The target is the C-terminal domain-containing protein of the microcin J25-processing McjB type from Aeromonas, and the sequence here may be just one domain of it. Its binding site spans helices and loops, mixing charged side chains, hydrophobic patches and exposed backbone.

Target sequence: MNIVELKKHVSDFRGALDRLDWFSMPSNFRKFPLGTCGAISDILAEHLYKQGIQEIEYVSGVSCQHRQNSHAWLEIAGYIIDITADQFPDCNEPVIVTDDHTWHHRFKESVRRPAGFLNGFKSTSRPTLNAVRDLNIVYKAALACL

The starting design is a helical minibinder of 78 residues: LAGLSPRELARALLERFRRKLERFRRAGRASRETAERAEFQFAKALRRARAAGKDQEYLRRLYDSFDRESDERLRRRQ

Predicted starting complex, target first:
């Protein structure tokens, strides 16, 4: 896997998400990236699978400092891929692709599973506000904006 | 607000939201931390919308969305 190509795919997809009219998307996504990290991670993973990238993990954790706060991202071969970290005050990067886990260690890991929302993924760890239908609406809209 | 550039409009909308949050804080319906967090989230949302080239109508809809949500959340606090 080429890291430069990975960064390009991830950046292009975040750019497409930024271009969406979020008011026409399912209402739980209106404040993207705020509150959408789990769903967006699974949606991004489906795009990356289509690019031939494999073994994508969904990871989520609970803030060590503020237990009511959680966050989710992707991991591939020891790299963190996070396109919703800019929902937090101390991050202004819309795209994180890094093997430096320091920032993410603020979350105590609680879930690690294969990423994606298609092809038989069934788990209580999936976000309950992100029915497969709603994720697919956002996913297809993002693909149209690439 | 008519005739403002996107940057000027965003600044005006943010200031309007700040004044609203200060009223909630003075009324005891929001903590300082809660008000600062809400302001920060709106400021970031405005910045992202401008960077993505959203027009004035989208920025106003964004304000309305944040304004409505703050009313819903802070109306219930004691």
């Amino acid at each position: 896997m080429n890291i430069v190509e990975l960064k390009k795919h991830v950046s292009d997809f975040r750019g497409a998400l930024d271009r969406l009219d979020w008011f026409s998307m399912p209402s739980n996504f209106r404040k993207f990236p705020l509150g959408t990290c789990g769903a967006i991670s699974d949606i991004l993973a489906e795009h990356l699978y289509k690019q031939g990238i494999q073994e994508i993990e969904y990871v989520s954790g609970v803030s060590c400092q503020h237990r009511q706060n959680s966050h989710a991202w992707l991991e591939i071969a020891g790299y963190i891929i996070d396109i919703t970290a800019d929902q937090f005050p101390d991050c202004n990067e819309p795209v994180i692709v890094t093997d430096d886990h320091t920032w993410h260690h603020r979350f105590k890991e609680s879930v690690r599973r294969p990423a994606g929302f298609l092809n038989g993924f069934k788990s209580t760890s999936r976000p309950t506000l992100n029915a497969v239908r709603d994720l697919n609406i956002v996913y297809k809209a993002a693909l149209a904006c690439l | 607000l008519a005739g403002l550039s996107p940057r000027e409009l965003a600044r005006a909308l943010l200031e309007r939201f700040r004044r609203k949050l200060e009223r909630f804080r003075r009324a005891g319906r929001a903590s300082r931390e809660t008000a600062e967090r809400a302001e920060f989230q709106f400021a970031k949302a405005l910045r992202r919308a401008r960077a993505a080239g959203k027009d004035q109508e989208y920025l106003r809809r964004l304000y309305d969305s944040f304004d409505r949500e703050s009313d819903e959340r802070l109306r219930r606090r004691q």

Binder helix 2 lies against target Pro33, Leu34 and the stretch from Asp86 to Cys91. The following loop meets target Asp18 to Leu20, and helix 3 meets target Asp21, Phe23 and Lys31.

All structures and changes in binding here are computed, not measured. Every edit is made to the binder, and each design is compared with the parent sequence, meaning the best design so far.

## Design 1: Asp55Ser

Does Asp55Ser give the target a stronger partner than the parent sequence?

Prediction: Yes, a stronger partner, so Ser55 is carried forward. Neither aspartate nor serine at this loop position holds a steady contact with the target, and neighbouring binder Lys54 loses its hydrogen bond to the backbone of target Arg19. The contacts do not explain the gain.

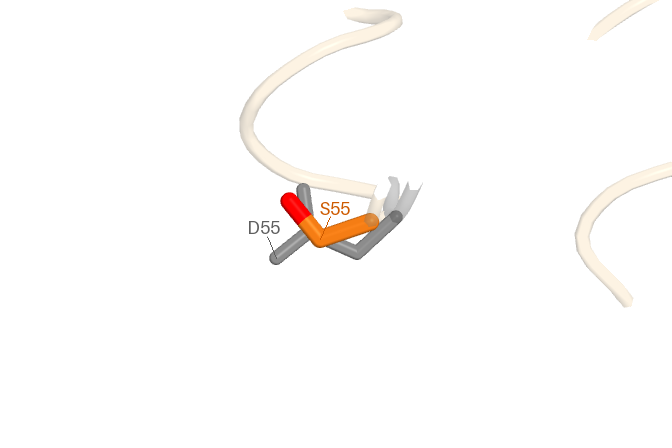
Asp55Ser, with the old side chain gray and the new one orange; target residues, blue in close-ups, are too distant to appear here. Here and below, any dashes link polar atoms that lie close in one sampled model; some don't hold up in repeat predictions, and the text doesn't count them.

## Design 2: Lys44Thr and Glu69Gln

Is the Lys44Thr, Glu69Gln variant predicted to be the better binder?

Prediction: No, it is predicted to be far worse, and it cannot be placed reliably on the target. In the parent sequence, Lys44 on helix 2 hydrogen-bonds to target Asn92 and the backbone of Asp86, Phe88 and Cys91, while Glu69 on helix 3 forms a salt bridge with target Lys31. Threonine lacks lysine's reach and glutamine lacks glutamate's charge, so either edit could be responsible.

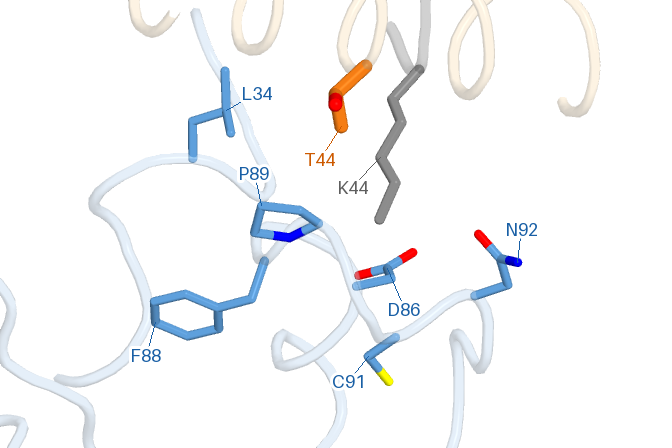
Lys44Thr beside target Asp86, Phe88, Cys91 and Asn92.

## Design 3: Tyr58His and Arg61Lys

Is the Tyr58His, Arg61Lys variant a poorer binder than the parent sequence?

Prediction: Yes, it is expected to be far poorer, with no dependable bound arrangement. On binder helix 3, Tyr58 rests against target Asp21 and Phe23 and hydrogen-bonds to the backbone of Trp22. Binder Arg61 also leans on target Phe23. The smaller replacements may fit this patch less well, though their effects cannot be separated.

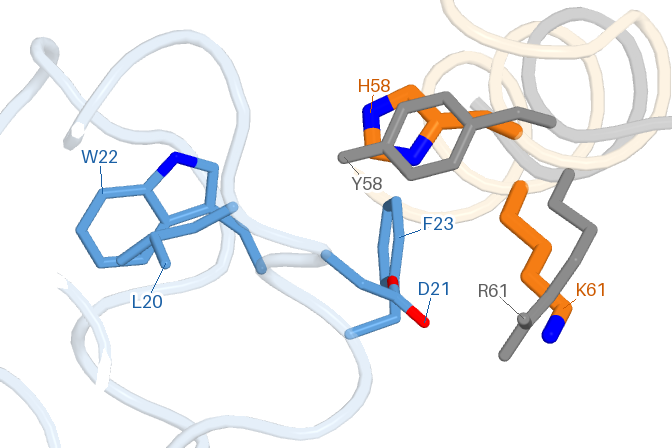
Tyr58His and Arg61Lys with target Leu20 through Phe23.

## Design 4: Tyr58Trp and Ser65Trp

Tyr58Trp with Ser65Trp: keep or toss?

Prediction: Toss; modelled binding worsens greatly, and the binder's placement becomes uncertain. Tryptophan at 58 stays aromatic but is bulkier and lacks tyrosine's hydroxyl. Binder Ser65, also on helix 3, only grazes target Phe23, Arg30 and Lys31. Either large ring might crowd the interface.

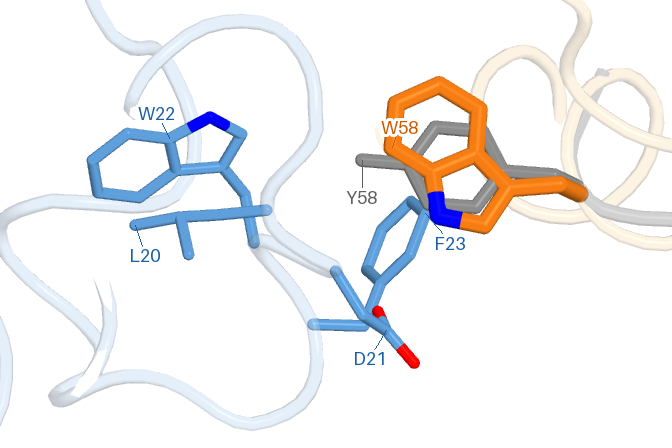
Tyr58Trp, laid onto the earlier design's pose, with target Leu20 through Phe23.

## Design 5: Phe66Gly and Glu69Ala

Do Phe66Gly and Glu69Ala give the target a stronger partner?

Prediction: No, a much weaker one, with no convincing docked position. Both original helix 3 residues engage target Lys31, Phe66 through packing and Glu69 through a salt bridge. The edits remove the ring and the charge together, and glycine may also loosen the helix.

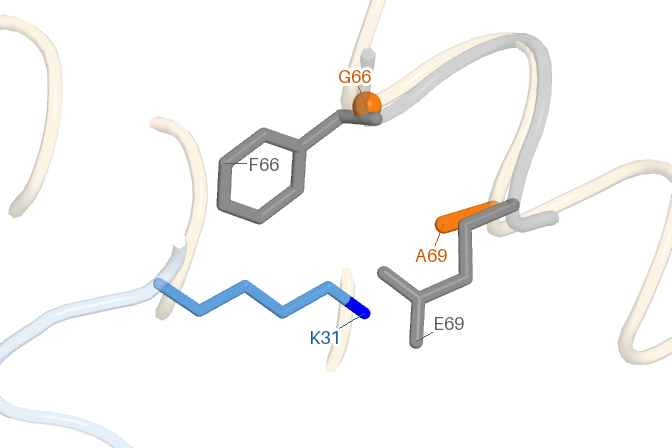
Phe66Gly and Glu69Ala beside target Lys31.

## Design 6: Gln41Trp and Tyr58Ile

Is the Gln41Trp, Tyr58Ile variant predicted to bind better?

Prediction: No, far worse, and no trustworthy complex emerges. Binder Gln41 on helix 2 touches target Leu34 and hydrogen-bonds to the backbone of Gln87. Tryptophan may be too large there, while isoleucine offers neither the ring nor the hydroxyl of binder Tyr58. Either edit could account for the loss.

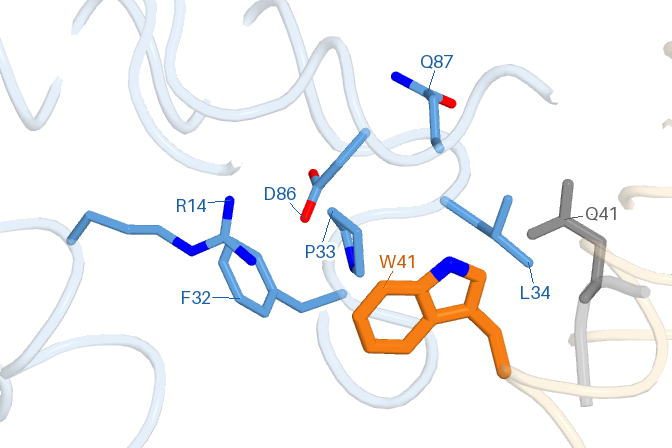
Gln41Trp among target Pro33, Leu34, Asp86 and Gln87.

## Design 7: Tyr58Phe

Is the Tyr58Phe variant a poorer binder than the parent sequence?

Prediction: Yes, it is computed to be far poorer, without a reliable pose. This edit removes only the hydroxyl, leaving the ring that lay against target Asp21 and Phe23. The hydrogen bond to the backbone of target Trp22 therefore appears crucial, which would also fit the earlier results with histidine, tryptophan and isoleucine.

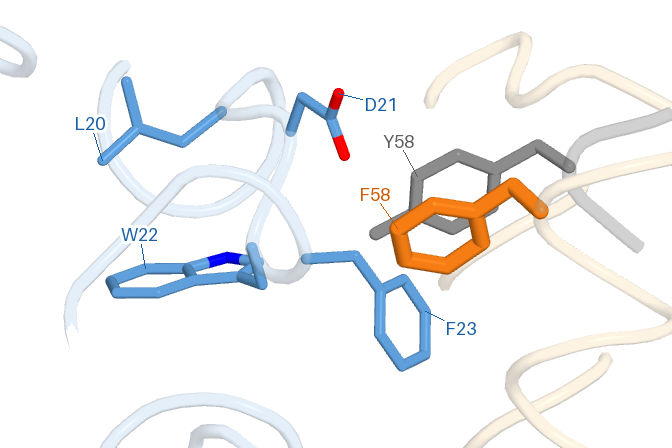
Tyr58Phe beside target Leu20, Asp21, Trp22 and Phe23.

## Design 8: Phe40Asp and Glu69Asp

Phe40Asp with Glu69Asp: keep or toss?

Prediction: Keep; modelled binding improves, and both edits join the parent sequence. On helix 2, Asp40 retains phenylalanine's contact with target Pro89 but gives up Phe88. The shorter Asp69 preserves the salt bridge to target Lys31 and also packs against it.

Nearby, binder Arg37 gains contact with target Pro89, and binder Gln41 adds packing against target Gln87 and a hydrogen bond to the Asp86 backbone. Binder Arg48 loses its salt bridge to target Asp86, and binder Lys54 loses some contact with target Asp18 and Arg19. Helix 2 may settle more favorably, but neither edit can take sole credit.

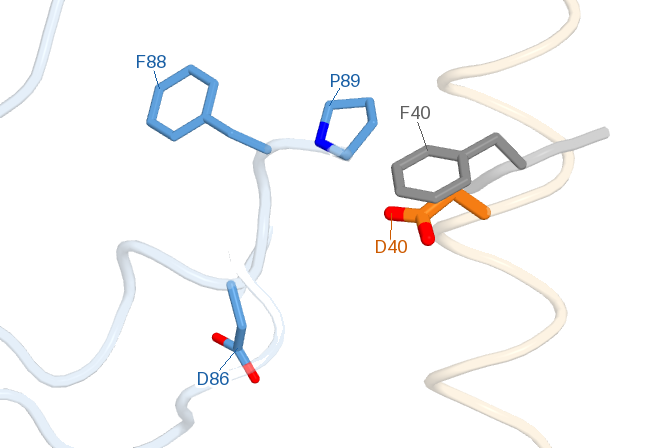
Phe40Asp with target Asp86, Phe88 and Pro89.

## Design 9: Asp40Glu and Gln41Leu

Do Asp40Glu and Gln41Leu make a stronger partner for the target?

Prediction: No, a weaker one. Glu40 still meets target Pro89, but Leu41 only brushes target Leu34 and Gln87. Its nonpolar side chain cannot reproduce glutamine's hydrogen bonds to the backbone of target Asp86 and Gln87. That is a plausible cause, although the edits are not tested apart.

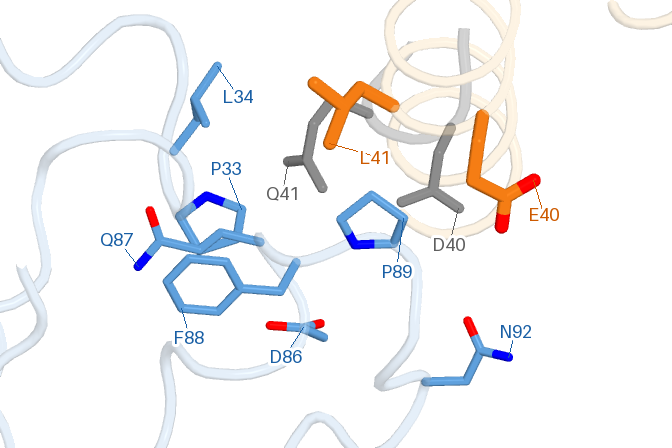
Asp40Glu and Gln41Leu near target Leu34, Asp86, Gln87 and Pro89.

## Design 10: Arg37Tyr and Tyr58Met

Is the Arg37Tyr, Tyr58Met variant predicted to be the better binder?

Prediction: No, it is predicted to be far worse. On helix 2, Tyr37 keeps arginine's contact with target Pro89 but not Phe88. Met58 still touches target Phe23, yet loses Asp21 and the hydrogen bond to Trp22. This fits a need for tyrosine at 58, though Arg37Tyr may contribute.

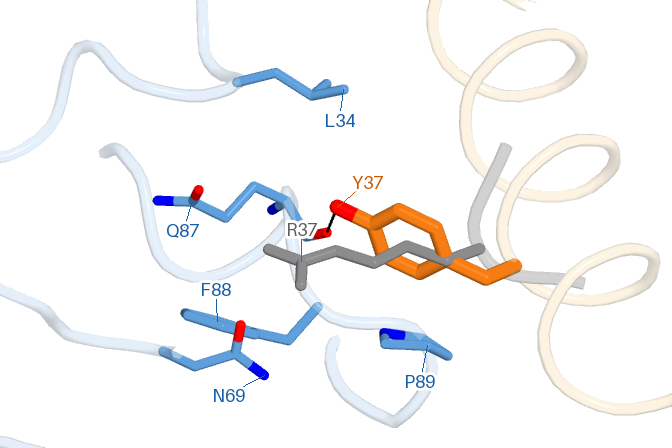
Arg37Tyr near target Gln87, Phe88 and Pro89.

## Design 11: Ser65Val

Is the Ser65Val variant a poorer binder than the parent sequence?

Prediction: No, it is expected to be about equivalent, and Ser65 stays. Serine touches target Phe23, while valine also reaches Arg30 and Lys31. There seems to be room for a small hydrophobic side chain on this part of helix 3, but extra contact need not improve a design.

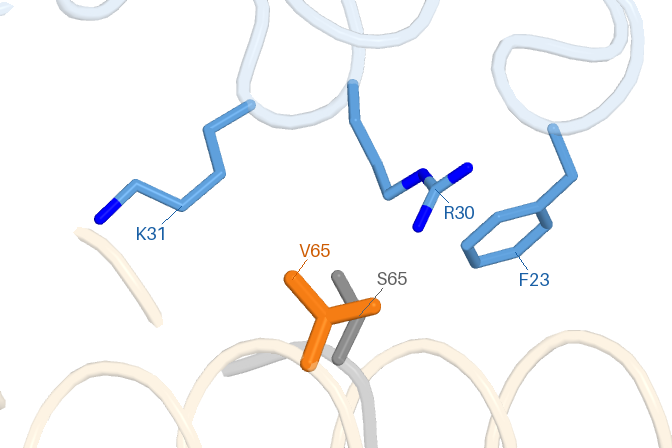
Ser65Val with target Phe23, Arg30 and Lys31.

## Design 12: Lys54Tyr and Tyr58Phe

Lys54Tyr with Tyr58Phe: keep or toss?

Prediction: Toss; computed binding falls sharply, and the binder has no well-defined position. Lys54, in the binder's loop, hydrogen-bonds to the backbone of target Arg19 in the current parent sequence. Since Tyr58Phe is already very damaging alone, this result says little about Tyr54 except that it offers no rescue.

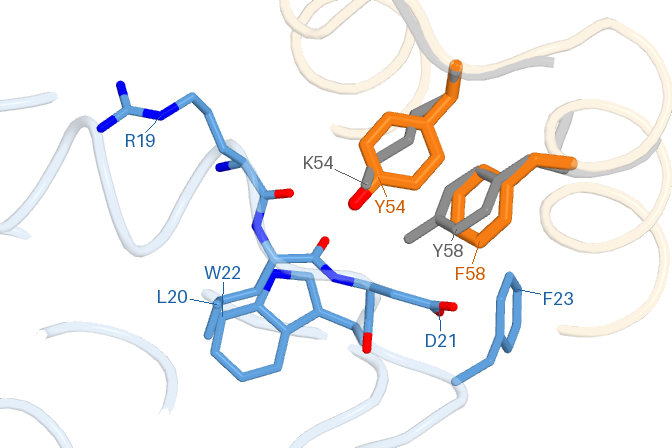
Lys54Tyr and Tyr58Phe, laid onto the earlier design's pose, with target Arg19 through Phe23.

## Design 13: Lys54Glu

Does Lys54Glu give the target a stronger partner?

Prediction: No, a far weaker one, whose placement is unreliable. Lysine can donate a hydrogen bond to the backbone of target Arg19, whereas a charged glutamate side chain cannot. The negative charge may also be repelled by target Asp18 and Asp21.

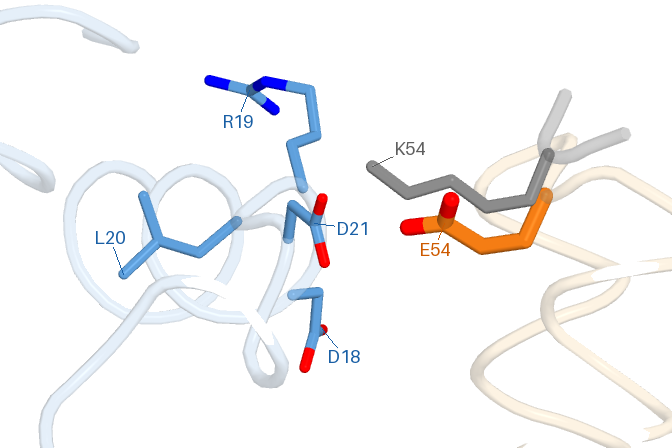
Lys54Glu beside target Asp18 through Asp21.

## Design 14: Ala10His and Lys54His

Is the Ala10His, Lys54His variant predicted to bind better?

Prediction: Yes, it is predicted to be better, and both edits are carried forward. Where lysine bonded only to the backbone of target Arg19, His54 hydrogen-bonds to the backbone of Asp18, Arg19 and Leu20 and rests against Arg19. Binder Ala52 gains contact with target Asp18, while binder Gln41 loses its bond to target Asp86.

Position 10, on helix 1, has no lasting target contact before or after. The compact, hydrogen-bonding ring at 54 is thus the likelier cause, though no design isolates it.

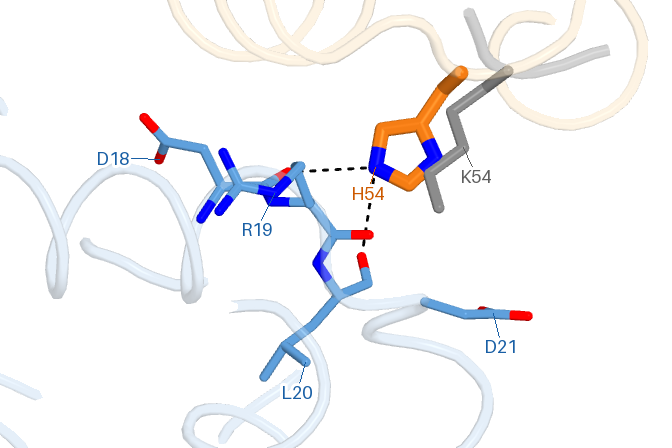
Lys54His beside target Asp18 through Asp21.

## Design 15: Leu62Glu

Is the Leu62Glu variant a poorer binder than the parent sequence?

Prediction: Yes, it is modelled as far poorer. Leu62 on helix 3 only skims target Phe23, yet with glutamate the binder adopts a different pose, with Glu62 against target Leu129, Asn130 and Ala131. A charge may be poorly tolerated beside the original hydrophobic patch.

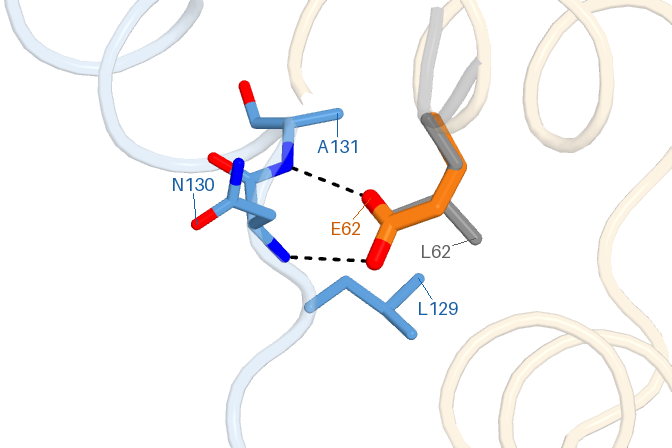
Leu62Glu, with the old binder laid onto the new pose, near target Leu129, Asn130 and Ala131.

## Design 16: Phe66Leu

Phe66Leu: keep or toss?

Prediction: Toss; predicted binding worsens. Phenylalanine on helix 3 lies against target Lys31, whereas leucine makes no persistent contact. Binder His54 also loses its hydrogen bond to the backbone of target Arg19. The broad ring probably covers lysine's hydrocarbon stem better than leucine can.

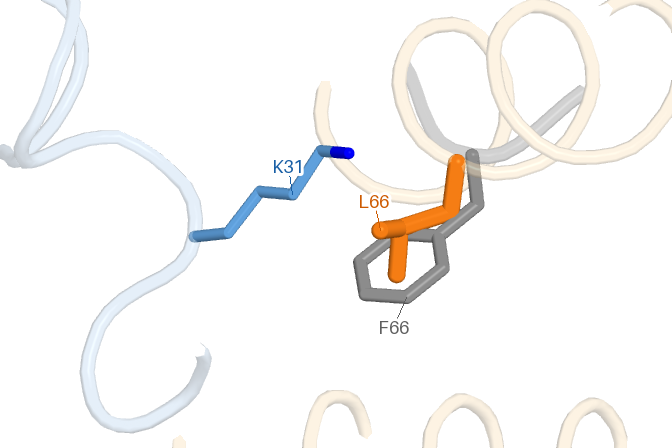
Phe66Leu beside target Lys31.

## Design 17: Ser5Thr and Ser70Val

Do Ser5Thr and Ser70Val give the target a stronger partner?

Prediction: No, a roughly equivalent one, so neither edit is adopted. Position 5 lies in a loop and position 70 on helix 3. Neither engages the target steadily before or after, which fits the neutral result.

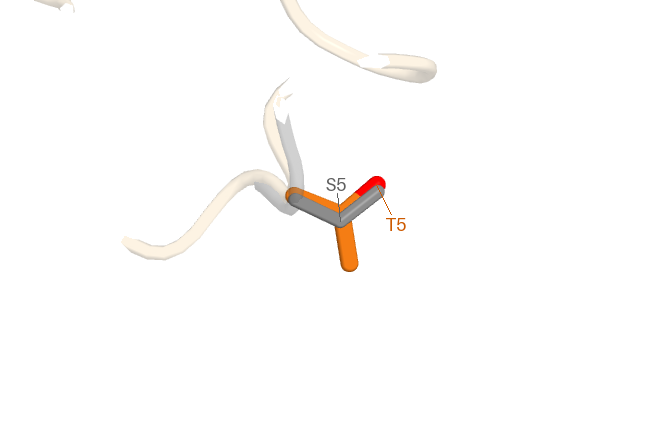
Ser5Thr, with no target residue near enough to draw.

## The best design

Design 14 is the best overall, and is predicted to bind far better than the start. It carries Ala10His, Phe40Asp, Lys54His, Asp55Ser and Glu69Asp.

Final sequence: LAGLSPRELHRALLERFRRKLERFRRAGRASRETAERAEDQFAKALRRARAAGHSQEYLRRLYDSFDRDSDERLRRRQ

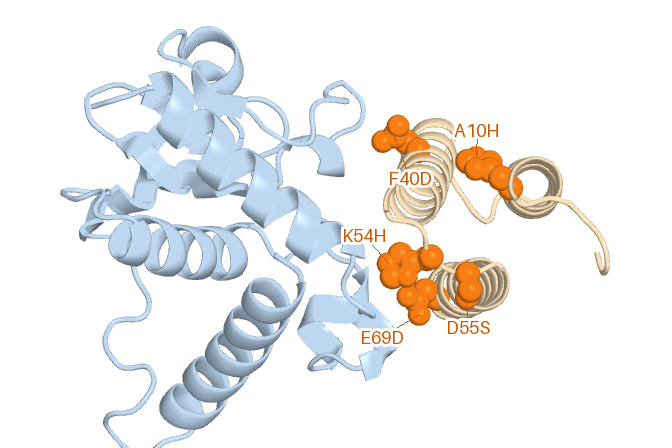
The final complex, with the target pale blue, the binder pale orange and side chains that differ from the start as orange spheres.

## What this target wants

The predictions favor side chains that hydrogen-bond to the target's exposed backbone. The clearest case is binder Tyr58, which bonds to target Trp22 while covering Asp21 and Phe23. Histidine at binder position 54 appears to suit target Asp18 to Leu20. Binder Gln41 and Lys44 supply long polar side chains near target Leu34 and Asp86 to Cys91. The evidence for His54, Gln41 and Lys44 comes from paired edits.

Around target Lys31, the predictions favor phenylalanine at binder position 66 and an acid at 69, where aspartate forms salt bridges with target Arg30 and Lys31 in the final model. Binder position 40 needs no aromatic ring beside target Pro89, and position 65 accepts serine or valine.

The predictions argue against replacing binder Tyr58, even with phenylalanine, against glutamate at 54 or 62, and against shrinking Phe66. With less certainty, they also disfavor hydrophobic side chains at 41, shortening Lys44 and neutralizing position 69.